# Reading a nanobody interface on a bacterial acetyltransferase

The nanobody studied here covers a surface of helices, strands and loops, rich in aromatic side chains, on an N-acetyltransferase domain-containing protein from a Gammaproteobacteria bacterium. All structures and changes in binding are predicted, not measured.

Target sequence: MNLAKKSLATSFTTKRLIVRCHEKNDMEPLYEAARESIKQVYPFLPWCHPNYKKNDSKIWLEHSASQWASNNAYNFAIYDKLSGRFIGGCGLNRIDDHPVANLGYWIRSSEMNKGYATEAAIGLIEYGFRNLSFFRIEIIMSVNNPASKLVAEKSGGIFEGILKNRLFLHNTLHDAFLYAVTP

Starting nanobody: QVQLQESGGGLVQAGDSLRLSCTTSGSIFSISTMGWFRQAPGEEREFGASISISDYPEYADSVKGRFTISRDNAKNTVYLQMNSLKAEDTAVYYCAAGPLSPVSPDYRYRYWGQGTQVTVSS

Predicted structure:
Amino acid sequence: MNLAKKSLATSFTTKRLIVRCHEKNDMEPLYEAARESIKQVYPFLPWCHPNYKKNDSKIWLEHSASQWASNNAYNFAIYDKLSGRFIGGCGLNRIDDHPVANLGYWIRSSEMNKGYATEAAIGLIEYGFRNLSFFRIEIIMSVNNPASKLVAEKSGGIFEGILKNRLFLHNTLHDAFLYAVTP
Amino acid sequence: QVQLQESGGGLVQAGDSLRLSCTTSGSIFSISTMGWFRQAPGEEREFGASISISDYPEYADSVKGRFTISRDNAKNTVYLQMNSLKAEDTAVYYCAAGPLSPVSPDYRYRYWGQGTQVTVSS
Repeated sequence: MNLAKKSLATSFTTKRLIVRCHEKNDMEPLYEAARESIKQVYPFLPWCHPNYKKNDSKIWLEHSASQWASNNAYNFAIYDKLSGRFIGGCGLNRIDDHPVANLGYWIRSSEMNKGYATEAAIGLIEYGFRNLSFFRIEIIMSVNNPASKLVAEKSGGIFEGILKNRLFLHNTLHDAFLYAVTP
Repeated sequence: QVQLQESGGGLVQAGDSLRLSCTTSGSIFSISTMGWFRQAPGEEREFGASISISDYPEYADSVKGRFTISRDNAKNTVYLQMNSLKAEDTAVYYCAAGPLSPVSPDYRYRYWGQGTQVTVSS
């Protein structure tokens, strides 16, 4: 029963969210969300830099499509199901040629602290196991990022250790917590 | 296969300028943060400068104001203009590429050049 022989679903829903493969029309809402979120997101996700431009969004959307086509990564836009508001992004990045992925996410700053990250992460983990045949999904974050640690825990992540000097953010090495989910 | 090739190193006097170039083969340049790192004999490799896909630079404190990073996407090339060179800038300079990963903090430079020697005599 290999999903590679069938059309792969490019979206899933949760209680409040539609989580779907990026589309060209995501460029403007992605840009707006990134611009509003620099203060909260940039410390831990350097892509969200103070000079973030629409061209950054365009390049990301094109790269995301290429990564889907090559099965290297599966990245999604997150939308509020009822309002259609853009909430953020999430994705699974394949680790080498193993059936293992790294899970990442970000939530626009005006929508933080509403449980969206956890809700999206839980749905994405289920999608990764069911639809992509992953057998391990990792969530890593700087030890200085307690919000992301909490999301990993609430998403069913099991703590596996501290990875010394694992992340390089803004000219500084960070230790990282490693959480993993298995089926 | 992705290959990064540095050039422009050499021997110079303190106070001189030097421009390093790094050309990237393959398709990953346009989606990568490009970086310059350096390693002096007996020392750990250290960050020098980086530049995002949108030309947003970051610099180590030791080189701010003296070094300028830039990129030319049409030539798949990143540059490091090094001015007011000091003896402590003597190192092997490595070019690195970190492809975009905006949803994950797993921001690692995955591709590295072989390095180019810069020697600054005082």

Residues are numbered sequentially along each chain, without an antibody numbering scheme. Each round mutates the baseline, the best nanobody so far.

## Round 1: proline 105 to lysine

Problem: Briefly, what does proline 105 to lysine, in CDR3, do to binding?

Solution: It improves predicted binding. Proline rests against the target's Leu45 and Leu167. Lysine keeps Leu45, reaches Ser148 and hydrogen-bonds to the backbone of target Tyr105, so its length and polar tip probably both help. This variant becomes the baseline.

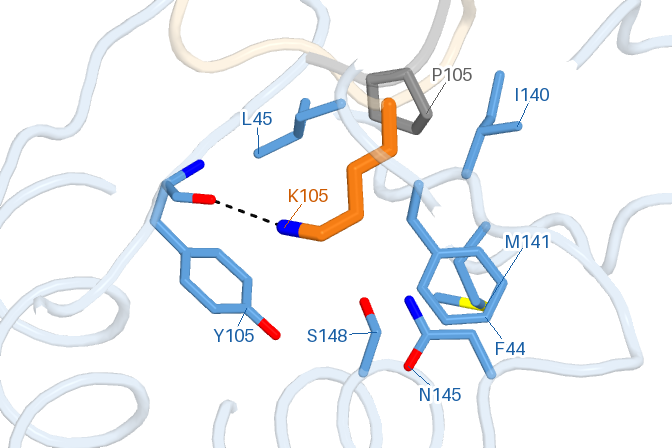
Proline 105 to lysine near Leu45, Tyr105 and Ser148, with the old side chain gray, the new one orange and target residues blue. Dashes in these pictures mark polar contacts in a single prediction; the text counts only contacts that most of the models share.

## Round 2: tyrosine 107 to arginine

Problem: Does the CDR3 variant tyrosine 107 to arginine bind less or more avidly than the baseline?

Solution: Far less avidly, by prediction. Tyrosine lies against the target's Pro46 and Leu169 and forms a backbone-to-backbone hydrogen bond with Phe168. The variant cannot be placed reliably, so its contacts are unknown, though a charge may suit these nonpolar neighbours poorly.

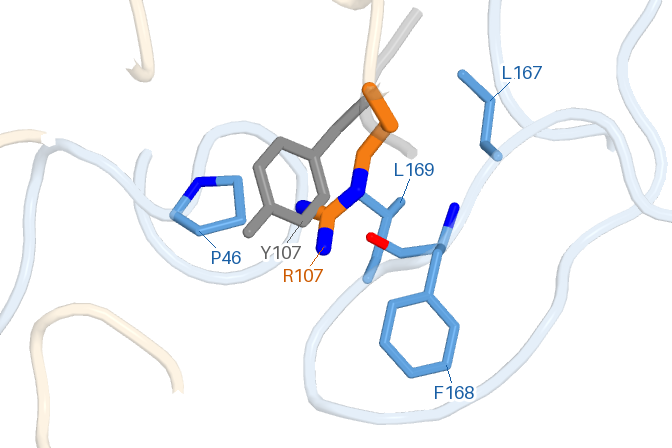
Tyrosine 107 to arginine, with target Pro46, Phe168 and Leu169.

## Round 3: valine 103 to glutamine

Problem: Is valine 103 to glutamine, in CDR3, worth pursuing?

Solution: Not for binding, which is predicted to be about unchanged. Valine nestles against target strand residues, including Gly89, Cys90 and Gly104, and pairs with the backbone of Tyr105. Glutamine loses that pairing but hydrogen-bonds to the target's Asn75, Trp106 and Cys90 backbone, which plausibly compensates. Valine stays.

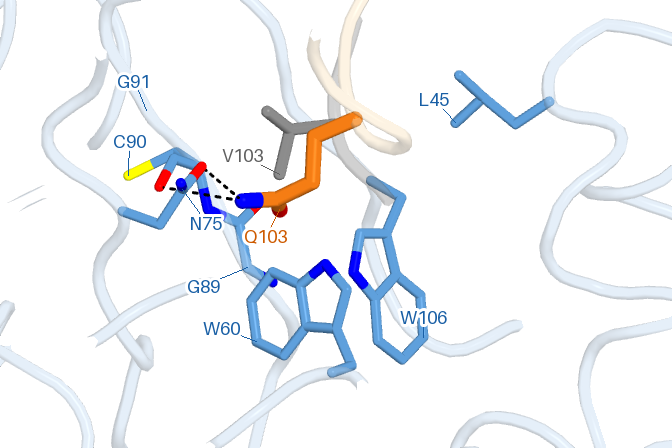
Valine 103 to glutamine, with target Asn75, Cys90 and Trp106.

## Round 4: valine 103 to phenylalanine

Problem: In what direction, if any, would valine 103 to phenylalanine move binding?

Solution: Sharply downward in the prediction. The ring meets the target's Trp60 and Trp106 but gives up valine's strand contacts and backbone pairing with Tyr105. It may be too bulky here, and unlike glutamine it offers no replacement hydrogen bonds.

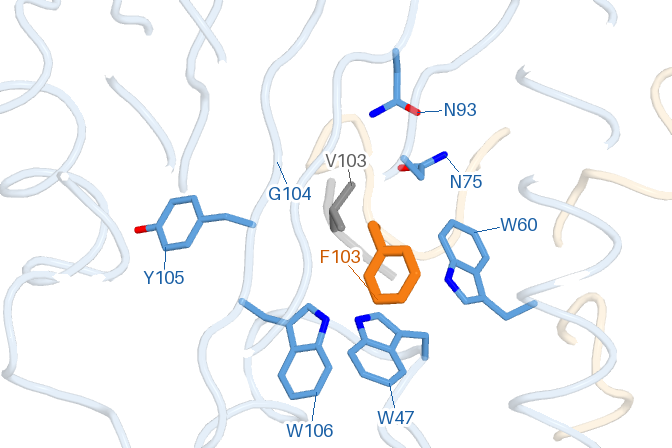
Valine 103 to phenylalanine, with target Trp60, Tyr105 and Trp106.

## Round 5: arginine 108 to lysine

Problem: What verdict would you give arginine 108 to lysine, in CDR3?

Solution: Very unfavourable; predicted binding falls steeply. Arginine lies against the target's Arg166 despite their like charges. Lysine makes no lasting contact, and the nanobody's framework residues Phe37 and Phe47 lose target Phe168. Arginine's flat guanidinium group may stack in a way that lysine cannot.

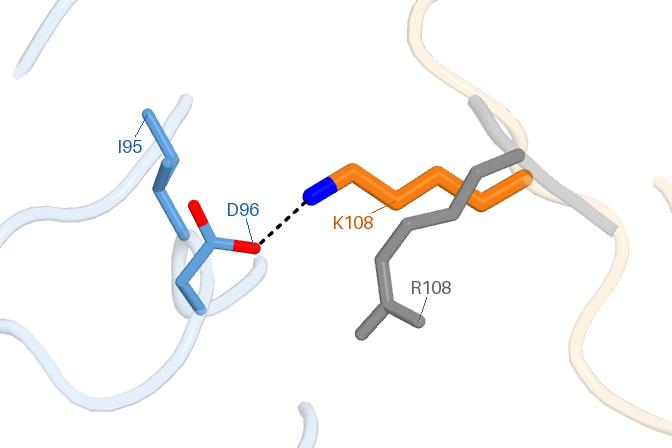
Arginine 108 to lysine, with the old binder laid onto the new pose and target Ile95 and Asp96 drawn.

## Round 6: tyrosine 107 to proline

Problem: In your view, is tyrosine 107 to proline a gain or a loss for binding?

Solution: Seemingly a large loss, as modelled. Proline only grazes the target's Leu167, giving up Pro46, Leu169 and the backbone bond with Phe168. It has no amide hydrogen to donate, which probably disrupts this pairing.

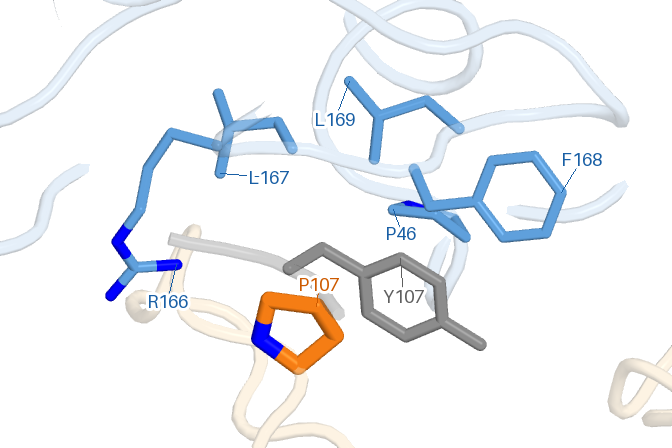
Tyrosine 107 to proline, with target Pro46, Leu167, Phe168 and Leu169.

## Round 7: tyrosine 107 to methionine

Problem: How does tyrosine 107 to methionine affect binding?

Solution: It greatly impairs predicted binding. Methionine still touches the target's Pro46 and Leu169, but the backbone bond with Phe168 disappears, as do hydrogen bonds from the nanobody's Ser104 and Lys105. Nonpolar contact alone appears insufficient to hold the loop in position.

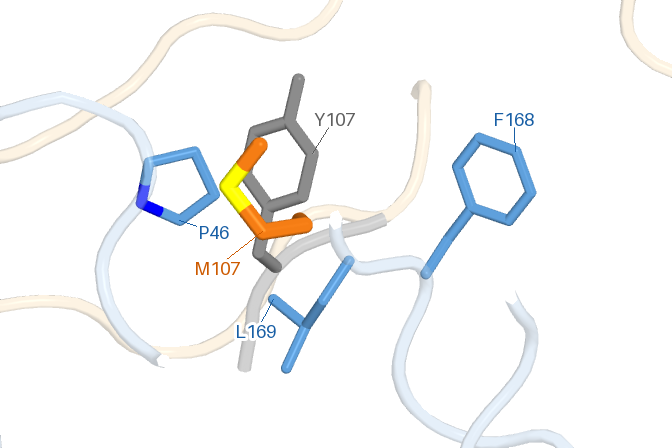
Tyrosine 107 to methionine, with target Pro46, Phe168 and Leu169.

## Round 8: tyrosine 56 to phenylalanine

Problem: Would the CDR2 variant tyrosine 56 to phenylalanine bind less or more avidly?

Solution: Less avidly, according to the prediction. Tyrosine touches the target's Pro50, whereas phenylalanine finds no stable partner. Farther away, the nanobody's Val103 loses its backbone pairing with target Tyr105. The contacts do not explain why so small a change spreads so far.

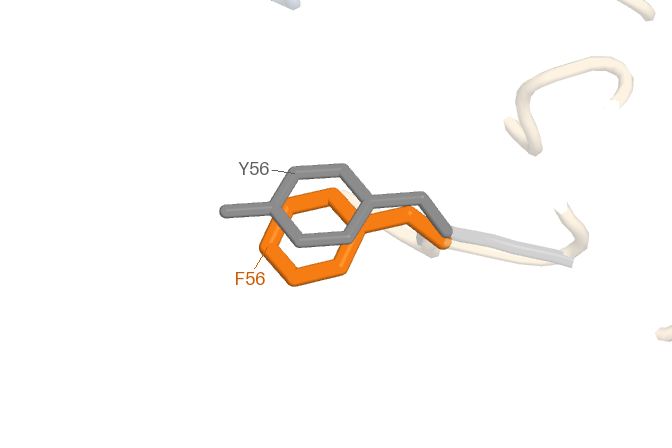
Tyrosine 56 to phenylalanine, with the old binder laid onto the new pose and no target residue close enough to draw.

## Round 9: aspartate 106 to proline

Problem: Is aspartate 106 to proline, in CDR3, worth taking further?

Solution: No, it is predicted to bind far worse. Aspartate contacts the target's Ile140 and forms a salt bridge with Arg166. The variant has no dependable placement, but proline removes the charge and constrains the backbone, and either could be responsible.

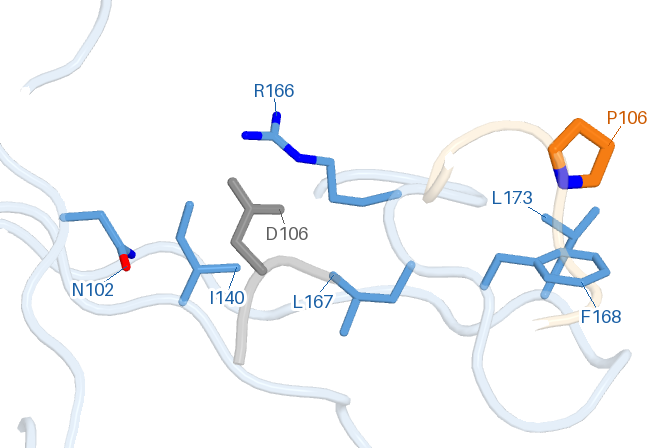
Aspartate 106 to proline, with the variant laid onto the earlier design's pose near target Ile140 and Arg166.

## Round 10: tyrosine 107 to valine

Problem: Which way, if any, would tyrosine 107 to valine move binding?

Solution: Upward, as computed. Valine preserves tyrosine's contacts with the target's Pro46 and Leu169 and its backbone bond with Phe168. Both residues favour extended backbones, which may set them apart from the other substitutions here, though the contacts do not show why valine does better. It joins Lys105 in the baseline.

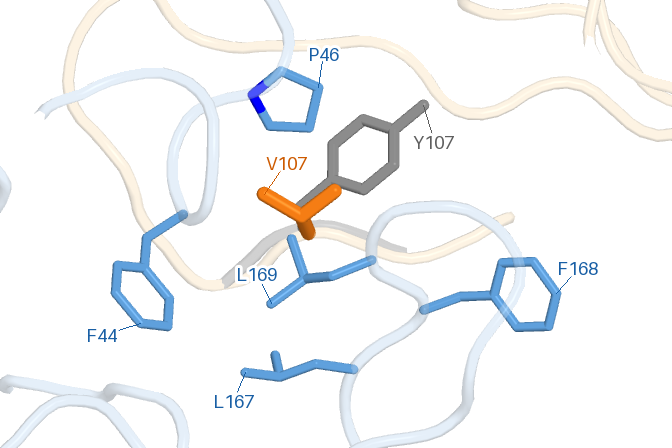
Tyrosine 107 to valine, with target Pro46, Phe168 and Leu169.

## Round 11: serine 54 to proline

Problem: What is your verdict on serine 54 to proline, in CDR2?

Solution: Strongly unfavourable; modelled binding drops a long way. Serine hydrogen-bonds to the target's His49 and Asp56, while proline merely brushes Tyr42 and His49. The nanobody shifts and its framework loses target Phe168, suggesting that serine's bonds help fix the whole orientation.

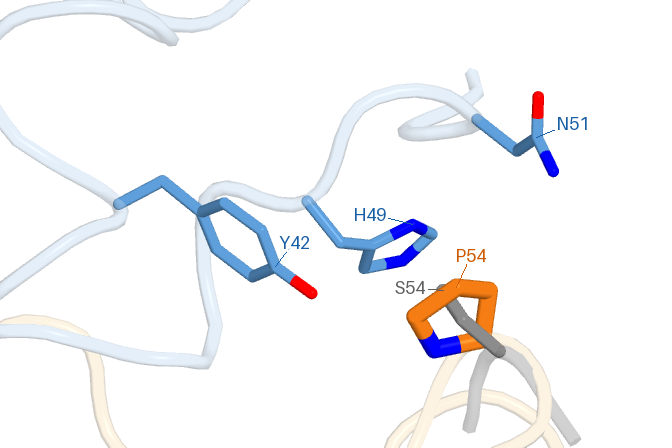
Serine 54 to proline, with the old binder laid onto the new pose near target Tyr42, His49 and Asn51.

## Round 12: glycine 98 to arginine

Problem: Would you call glycine 98 to arginine, in CDR3, a gain or a loss?

Solution: Seemingly a gain in predicted binding. Glycine has no persistent contact, whereas arginine reaches the target's Pro46. The nanobody's Ser52 also gains a hydrogen bond to target His49. With no salt bridge from arginine, the benefit may come from added contact surface. The baseline takes on Arg98.

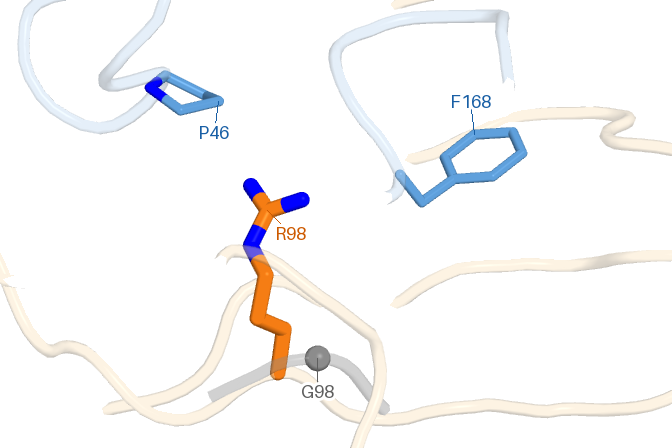
Glycine 98 to arginine, with target Pro46 and Phe168.

## Round 13: serine 54 to leucine

Problem: Briefly, what does serine 54 to leucine do to binding?

Solution: It severely impairs predicted binding. Leucine touches the target's His49 but cannot reproduce serine's hydrogen bonds to His49 and Asp56. As with proline, the nanobody moves and its framework leaves target Phe168, consistent with a need for a small polar group.

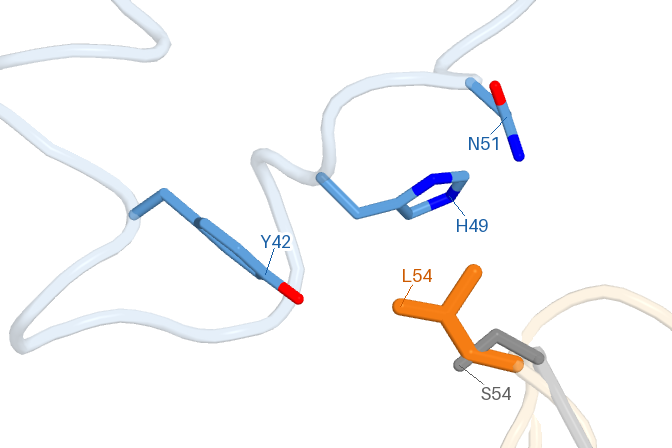
Serine 54 to leucine, with the old binder laid onto the new pose near target Tyr42, His49 and Asn51.

## Round 14: tyrosine 56 to phenylalanine

Problem: With Val107 and Arg98 now in the nanobody, does tyrosine 56 to phenylalanine make it bind less or more avidly?

Solution: About equally avidly, by prediction. Both rings lie against the target's His49, Pro50 and Asn51, so the hydroxyl seems dispensable here. The contrast with round 8 suggests that a mutation's effect depends on the rest of the design. Tyrosine stays.

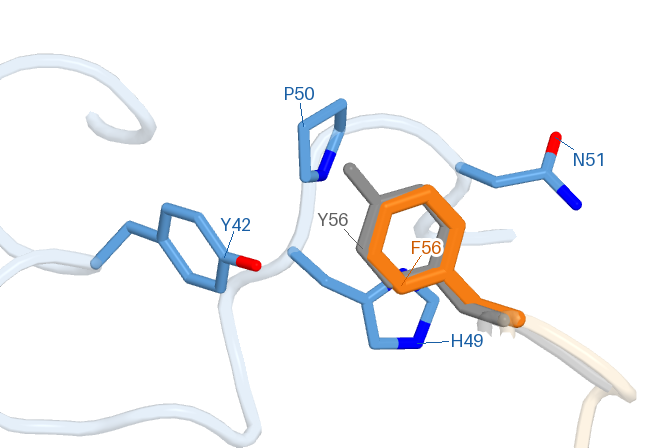
Tyrosine 56 to phenylalanine, with target His49, Pro50 and Asn51.

## Round 15: tyrosine 56 to valine

Problem: Is tyrosine 56 to valine worth pursuing for binding?

Solution: No, its predicted binding is far worse. Valine loses the target's His49, Pro50 and Asn51 and only skims Asn171. The nanobody shifts and again loses its framework contacts with target Phe168. Valine is probably too short to replace the ring.

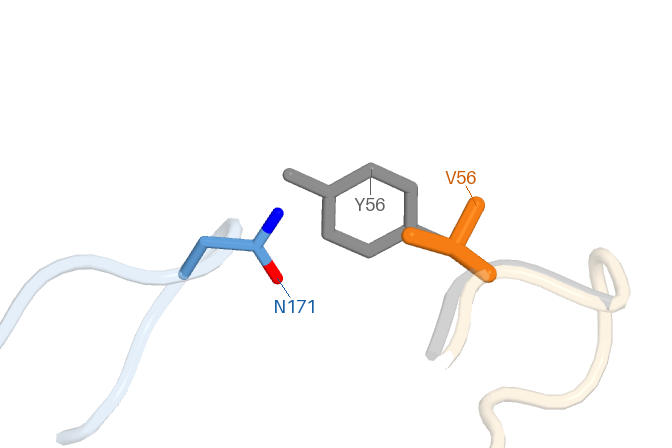
Tyrosine 56 to valine, with the old binder laid onto the new pose and target Asn171 drawn.

## The resulting design

The best design combines proline 105 to lysine, tyrosine 107 to valine and glycine 98 to arginine. It is predicted to bind far better than the starting nanobody, with a confidently modelled interface.

Final nanobody: QVQLQESGGGLVQAGDSLRLSCTTSGSIFSISTMGWFRQAPGEEREFGASISISDYPEYADSVKGRFTISRDNAKNTVYLQMNSLKAEDTAVYYCAARPLSPVSKDVRYRYWGQGTQVTVSS

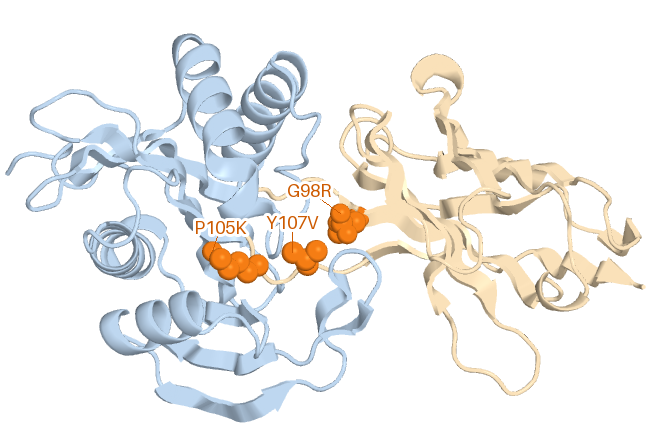
The final complex, with the target pale blue, the binder pale orange and side chains that differ from the start as orange spheres.

## What this target wants

The predictions favour a CDR3 that pairs with the target's backbone, through nanobody Val103 at Tyr105 and Val107 at Phe168. Position 103 suits a compact side chain, though glutamine is tolerated. Long side chains help at 98 and 105, where arginine reaches target Pro46 and lysine bonds to the Tyr105 backbone. The nanobody's Asp106 and Arg108 are best kept beside target Arg166.

In CDR2, the predictions favour serine at 54, bonding to target His49 and Asp56, and an aromatic ring at 56, most reliably tyrosine. Framework Phe37 and Phe47 cover target Phe168, a contact that many weaker variants lose.

The predictions argue against proline at nanobody positions 54, 106 and 107, leucine at 54, valine at 56, phenylalanine at 103, arginine or methionine at 107, and lysine at 108.